# Minibinder design against a MarR family regulator

The target is a MarR family winged helix-turn-helix transcriptional regulator from Eubacteriales.

Target sequence: MKNDLHHRMMVTQSRFYRAITHKTRKKGLKPGQPKVLEFLLENDGCTQKEIGRGCVLDKSTVTGLLFRMAETGLLVREEGEADRRESRIRLTARGKELAHEVKAICHSVDEKAWTGVPAGEREAFLRVLVQIGRNLAETDEPGEEV

Starting binder sequence: SEEMSEEELREMFADAEELLRDLLEARKGLSKETAKEKSAATLFQVLGMGPDEFEEVYAKVTQ

Here is the predicted structure of the unmutated complex.
């Protein structure tokens, strides 16, 4: 069996998102909406550009997600009076309620994923994963000091 | 096991079809090939949908 890092990450990512989507769909959420809800719970009032960076989604995807989520009452756009390009995105009360449910679902999927993994190995794995992400970010952004 | 029922699988594919229609509409200014490639990446990112499943959904949306 191939044990390449990029292949293992691709397969594992696919399984995570299928598990999360399966559960969040039962809460009436469409694909991609859970990512945005969870991000906004900790970053309420951010811009659309910040959502795209934080959720790792391109502009056309985020634009469509935000339109549908606003249409169904999960969030609102608050345009700046002086600068229309700086609109801010905020969760509604309904959106906050669902974001908390998404967070609980993600936690339950994480716990299932850790089945059979000792606590010490969990901490070590997350530390290594963070370092890997930092190494790749430095490659993508010349001159970035992190 | 917690395998998806036949009904749940159909609902997931219906959600994917809806999302794909929105993405292709938003990407009309791109070549058909580029729009397809970007949309496949999006469905993988938000659903974990692999290439074979994507092609099935794509064929249905574009027929």
């Amino acid at each position: 069996m191939k044990n390449d890092l990029h292949h293992r990450m691709m397969v594992t990512q696919s399984r995570f998102y299928r598990a999360i989507t399966h559960k969040t769909r039962k809460k009436g959420l469409k694909p991609g909406q859970p990512k945005v809800l969870e991000f906004l719970l900790e970053n309420d009032g951010c811009t659309q550009k910040e959502i795209g960076r934080g959720c790792v989604l391109d502009k056309s995807t985020v634009t469509g997600l935000l339109f549908r989520m606003a249409e169904t009452g999960l969030l609102v756009r608050e345009e700046g009076e002086a600068d229309r390009r700086e609109s801010r995105i905020r969760l509604t009360a309904r959106g906050k309620e669902l974001a908390h449910e998404v967070k609980a679902i993600c936690h339950s999927v994480d716990e299932k994923a850790w089945t059979g993994v000792p606590a010490g190995e969990r901490e070590a794995f997350l530390r290594v994963l963070v370092q890997i992400g930092r190494n790749l970010a430095e490659t993508d952004e010349p001159g970035e000091e992190v | 096991s917690e395998e998806m029922s036949e009904e749940e699988l159909r609902e997931m594919f219906a959600d994917a079809e809806e999302l794909l229609r929105d993405l292709l509409e938003a990407r009309k200014g791109l070549s058909k090939e580029t729009a397809k490639e970007k949309s496949a990446a999006t469905l993988f990112q938000v659903l974990g949908m692999g290439p074979d499943e994507f092609e099935e959904v794509y064929a249905k949306v574009t027929q």

All structures and changes in binding described here come from prediction, not from measurement.

## 1. G50L

The replacement G50L is predicted to boost binding over the starting binder. G50, in the loop after the binder's second helix, has no side chain and makes no lasting contact, whereas leucine rests against target M10 and S14. Covering this patch probably accounts for the gain. Elsewhere, binder E8 settles against target H22, and binder L47 leaves target T21. This design becomes the template, the best so far, on which new designs are built and against which they are judged.

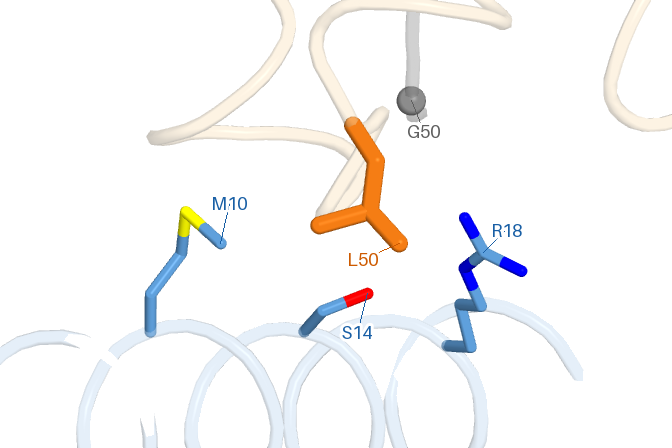
G50L beside target M10, S14 and R18, with the old residue in gray, the new one in orange and the target's residues in blue. In every panel, a dashed line is a polar contact in that particular model; the description keeps to bonds found in a majority of the models.

## 2. E18D and L50K

Together, E18D and L50K leave predicted binding about the same. In the first helix, E18 only grazes target K30, and the shorter aspartate loses that contact. K50 gives up leucine's packing against target M10 and S14, merely brushing S14 and R18, while binder D15 gains a salt bridge to target K30. The new bridge may offset the lost packing, or position 50 may accept various long side chains. The template is unchanged.

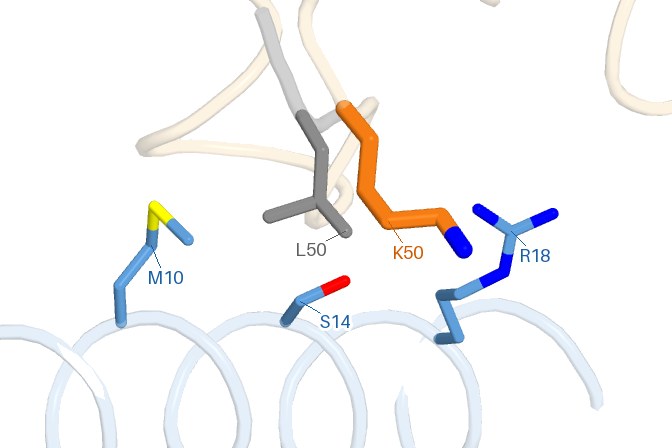
L50K with target M10, S14 and R18.

## 3. D15N and E18D

With D15N and E18D, the design comes out behind in the prediction. D15, in the first helix, forms a salt bridge with target R25 and lies against P31. Asparagine is similar in size but uncharged, and keeps only glancing contact with both. D18 again falls short of target K30. Since E18D is tolerated in design 2, the lost charge at 15 is the likelier cause, although D15N is not tested alone. Neither replacement is kept.

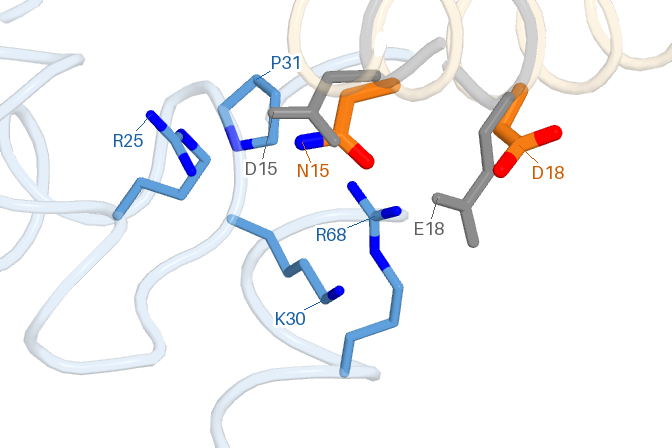
D15N and E18D with target R25, K30, P31 and R68.

## 4. Q45N and L47R

Q45N and L47R, both in the second helix, are predicted to diminish binding. Q45 makes a backbone hydrogen bond with target K35 and leans on L57. Asparagine hydrogen-bonds to K35 and the V56 backbone, but no longer packs against L57. R47 meets target P31 as leucine does, yet brings positive charge to a surface already rich in arginine and lysine. Binder M12 also loses contact with target R18, though D15 gains a bridge to target K30. Either replacement could be responsible, and both are dropped.

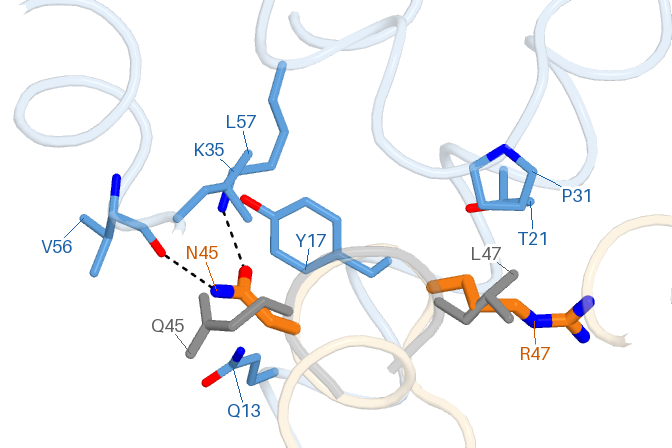
Q45N and L47R with target residues including T21, P31, K35, V56 and L57.

## 5. F44E

F44E falls far behind the template in the prediction. The ring of F44, in the second helix, sits against M10, Q13 and S14 on a target helix. With glutamate there, the binder cannot be placed reliably on the target. A charged side chain probably cannot stand in for the ring's broad nonpolar face, which suggests that F44 is an anchor. Phenylalanine stays.

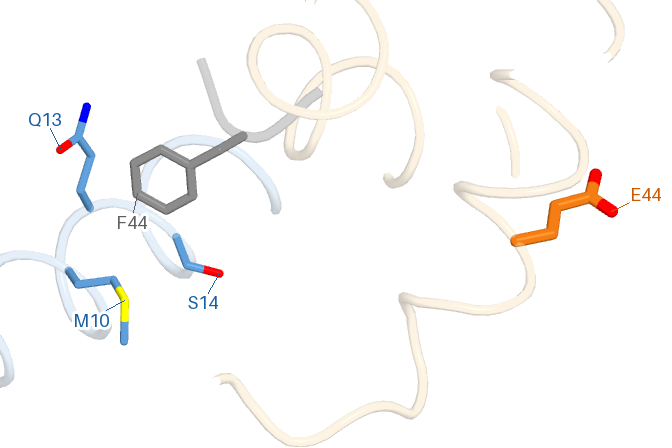
F44E overlaid on the template's pose, with target M10, Q13 and S14.

## 6. M49Q

M49Q is predicted to diminish binding sharply. M49, in the loop after the second helix, has only marginal contact with target R18, yet the glutamine variant has no dependable bound arrangement. The interface contacts do not explain so large an effect. Methionine may help hold the binder's own loop in shape, a job less suited to a polar amide. The template retains M49.

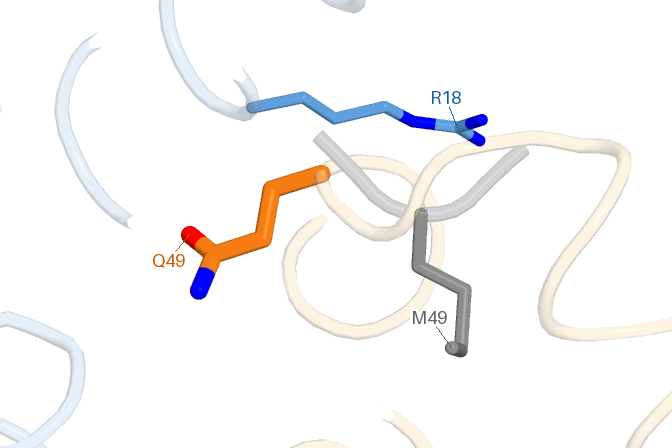
M49Q overlaid on the template's pose, with target R18.

## 7. S1E

S1E makes no appreciable difference to predicted binding. At the binder's N-terminus, serine just skims target K112, and glutamate finds no stable partner, while binder M4 comes to lie against target R18. A charge on a presumably mobile tail seems to add little, and it is not carried forward.

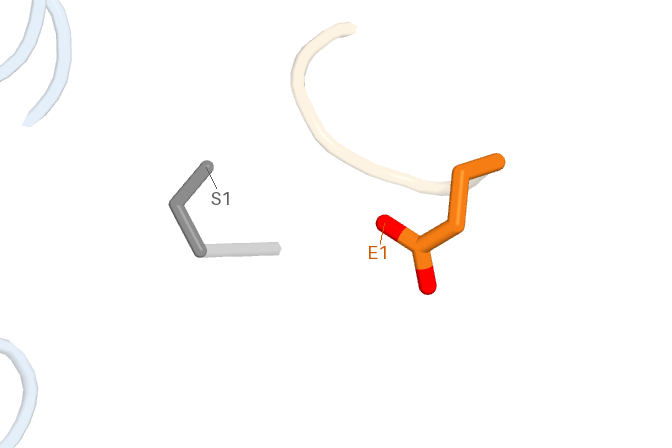
S1E with the previous binder overlaid on the new pose and no target residue near enough to be drawn.

## 8. E53R

The E53R design comes out behind in the prediction. E53, in the third helix, forms a salt bridge with target R18. Arginine reverses the charge and makes no sustained contact. Binder G48 also loses its backbone hydrogen bond to R18, and new packing from binder M4 against R18 evidently does not compensate. This target arginine appears to favor an acidic partner, and E53 is retained.

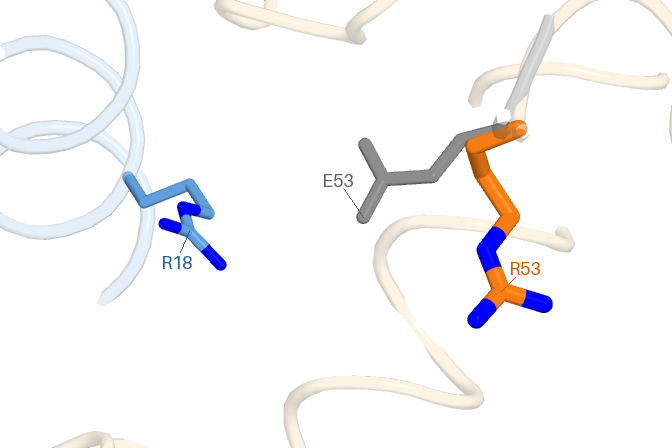
E53R with target R18.

## 9. T42Y and M49E

Combining T42Y with M49E is predicted to diminish binding greatly. T42, in the second helix, hydrogen-bonds to target T61 and nestles against it, while M49 is at the fringe of target R18. The variant's position on the target is too uncertain to assign new contacts. Tyrosine may be too bulky, but design 6 shows that a polar replacement of M49 can do comparable damage alone, so the effect of T42Y remains unknown. Both are discarded.

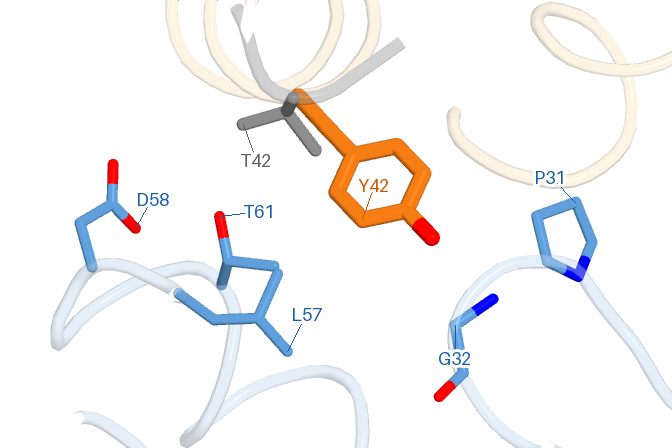
T42Y with target P31, G32, L57, D58 and T61.

## 10. E18F and K38A

E18F with K38A comes out behind the template in the prediction. E18 in the first helix and K38 in the second lightly touch oppositely charged target residues, K30 and D58 respectively. Neither phenylalanine nor alanine maintains a contact. Such faint contacts explain the loss only in part, though complementary charges can attract without a firm salt bridge. The two effects cannot be separated, and the template stands.

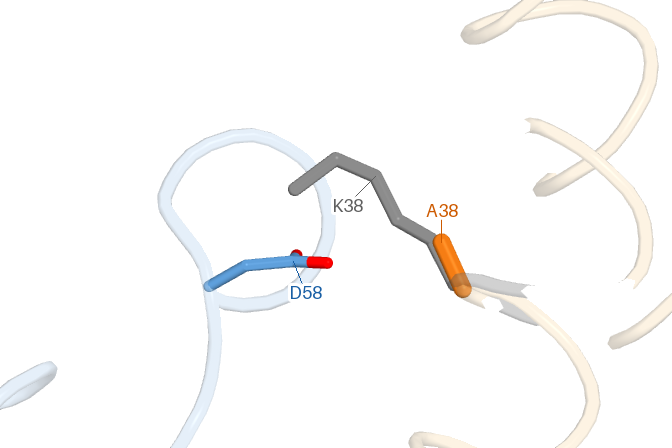
K38A with target D58.

## 11. D15T and E53L

D15T and E53L put the design far behind in the prediction. In the template, D15 pairs with target R25 and contacts P31, while E53 pairs with target R18. Threonine and leucine can form neither salt bridge, and no trustworthy complex emerges. Losing both charge pairs plausibly explains this, in line with designs 3 and 8, though each one's share is unknown. Both aspartate and glutamate stay.

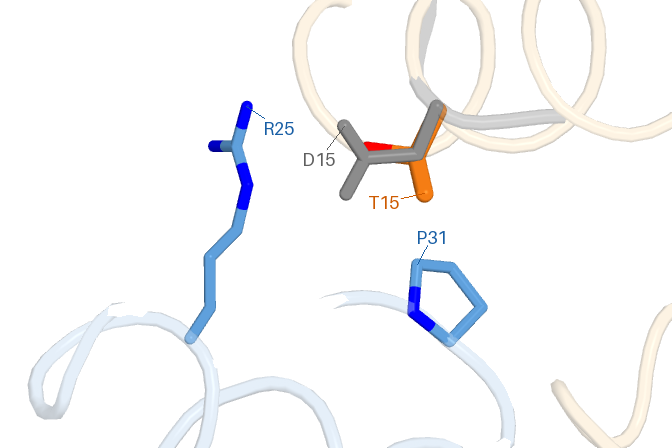
D15T overlaid on the template's pose, with target R25 and P31.

## 12. L47I

L47I comes out about level in the prediction. Isoleucine preserves leucine's contact with target P31 at the end of the binder's second helix, and its backbone gains a hydrogen bond to the backbone of target R18. Meanwhile, binder Q45 loses its backbone bond to target K35. Either branched nonpolar side chain seems to suit the proline ring, and the template keeps leucine.

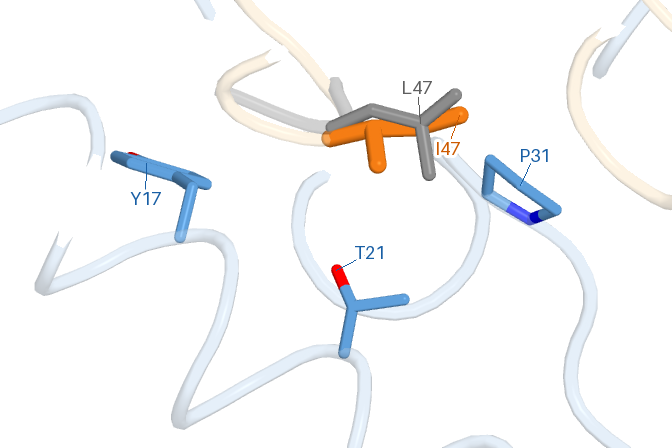
L47I with target Y17, T21 and P31.

## 13. D15Q and V46Q

A large drop in binding is predicted for D15Q with V46Q. D15 supplies the salt bridge to target R25, and V46, in the second helix, fits against P31 and G32 in a target loop. The variant yields no credible docked structure. Glutamine removes the charge at 15 and puts a polar group in a largely nonpolar setting at 46, and either change could contribute. Neither is adopted.

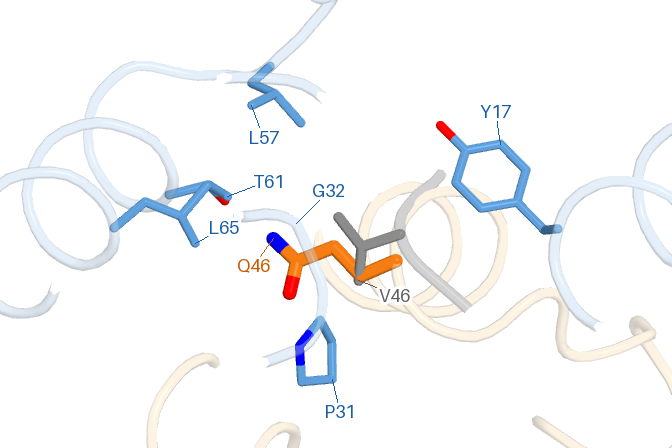
V46Q with target Y17, P31, G32, L57, T61 and L65.

## 14. E2A and L50M

Predicted binding is essentially unchanged by E2A and L50M. Alanine removes a salt bridge between the binder's N-terminal tail and target K112. Methionine covers target M10 and S14 as leucine does, and binder V46 picks up a backbone hydrogen bond to target T21. The tail's bridge seems dispensable, and position 50 again accepts a different long side chain. The template remains as it is.

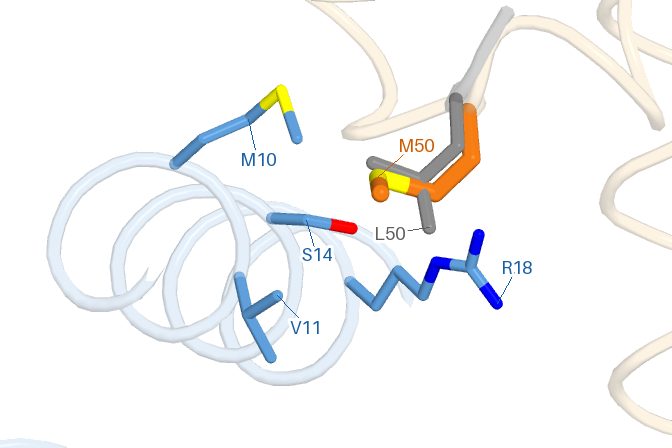
L50M with target M10, V11, S14 and R18.

## 15. R27K and V46F

R27K and V46F together come out ahead in the prediction. In the first helix, lysine preserves arginine's salt bridge to target D58 and its hydrogen bonds to S60 and T61. F46 keeps valine's contacts with target P31 and G32, extends to L57, T61 and L65, and makes a backbone hydrogen bond to T21. Nearby, binder T42 lets go of target T61, and binder Q45 trades its bond with target K35 for one to the C55 backbone.

The ring appears to fill a mostly nonpolar pocket that valine only partly occupies. This is the likelier source of the gain, although neither replacement is tested alone. Both enter the template.

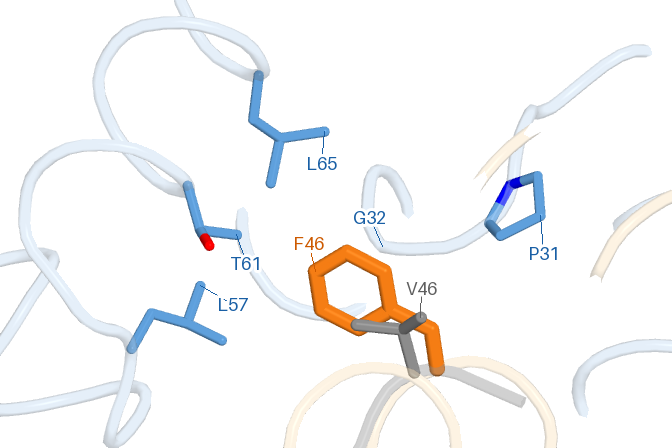
V46F with target P31, G32, L57, T61 and L65.

## 16. M12W and D22E

M12W and D22E, both in the first helix, have little net effect on predicted binding. Tryptophan lies against target R18 just as methionine does. D22 has no persistent partner in the template, while the longer glutamate reaches target R68 to form a salt bridge. That bridge brings no evident gain in this pairing, perhaps because exposed charges are already well solvated. Neither replacement is retained.

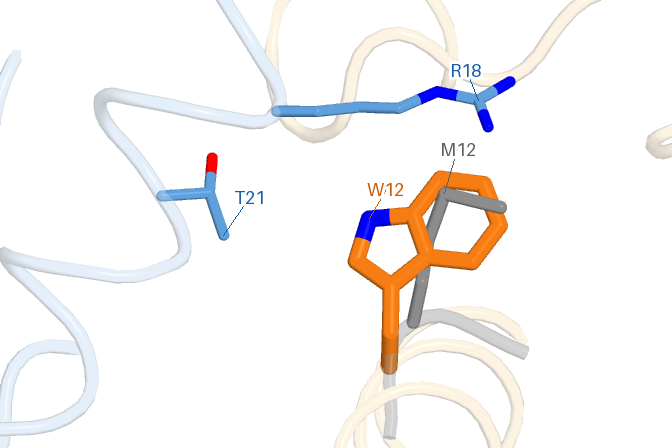
M12W with target R18 and T21.

## 17. E8V and E11D

E8V with E11D, also in the first helix, is predicted to boost binding. E8 hydrogen-bonds to target H22 and rests against it, and valine keeps only the packing. E11 lies along target R25 without a salt bridge in the template, whereas aspartate both touches it and forms one. The shorter acid may position its charge better, and valine may offer the histidine ring a better nonpolar surface. The credit cannot be divided, and both are carried forward.

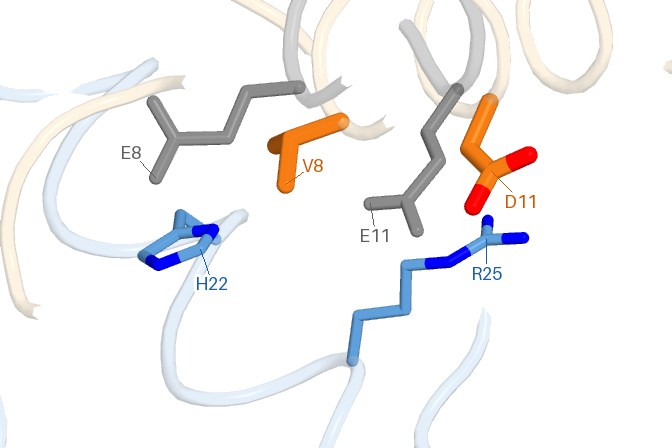
E8V and E11D with target H22 and R25.

## The resulting binder

Design 17 is the best overall, carrying E8V, E11D, R27K, V46F and G50L. It comes out far ahead of the starting binder in the prediction, and its interface is modelled with confidence.

Final binder sequence: SEEMSEEVLRDMFADAEELLRDLLEAKKGLSKETAKEKSAATLFQFLGMLPDEFEEVYAKVTQ

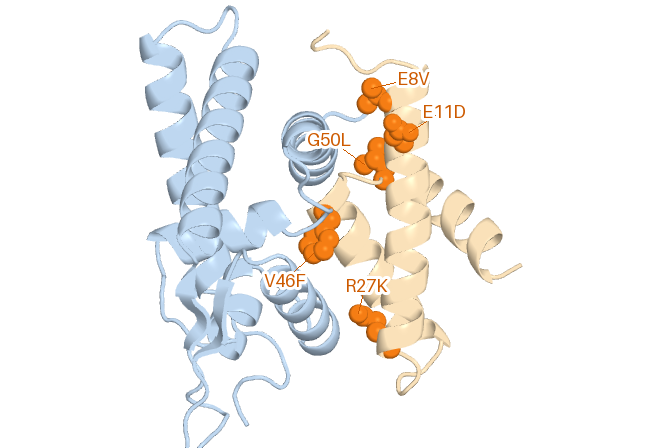
The final complex, with the target in pale blue, the binder in pale orange and the side chains that differ from the start as orange spheres.

## What the target wants from a binder

The predictions favor a nonpolar center built on the binder's second helix and the following loop. F44 covers target M10, Q13, S14 and Y17, and F46 occupies the pocket lined by P31, G32, K35, L57, T61 and L65. Leucine or isoleucine suits position 47, against target P31. Position 50, by target S14, does better with leucine than glycine, and methionine and lysine are also tolerated in the combinations tried. Binder Q45 and G48 add hydrogen bonds, and M49 appears important despite its slight contact.

Around this center, the predictions favor complementary charges: aspartates at binder positions 11 and 15 for target R25, glutamate at 53 for target R18, and a basic residue at 27 for target D58, S60 and T61. Valine at 8, against target H22, accompanies D11 in the best design.

The modelled results argue against glutamate at 44, polar replacements at 49 and charge reversal at 53. Less certainly, since these come only in pairs, they also argue against removing the charge at 15 or putting glutamine at 46. The changes tried in the N-terminal tail and at positions 12 and 22 offer no clear predicted benefit.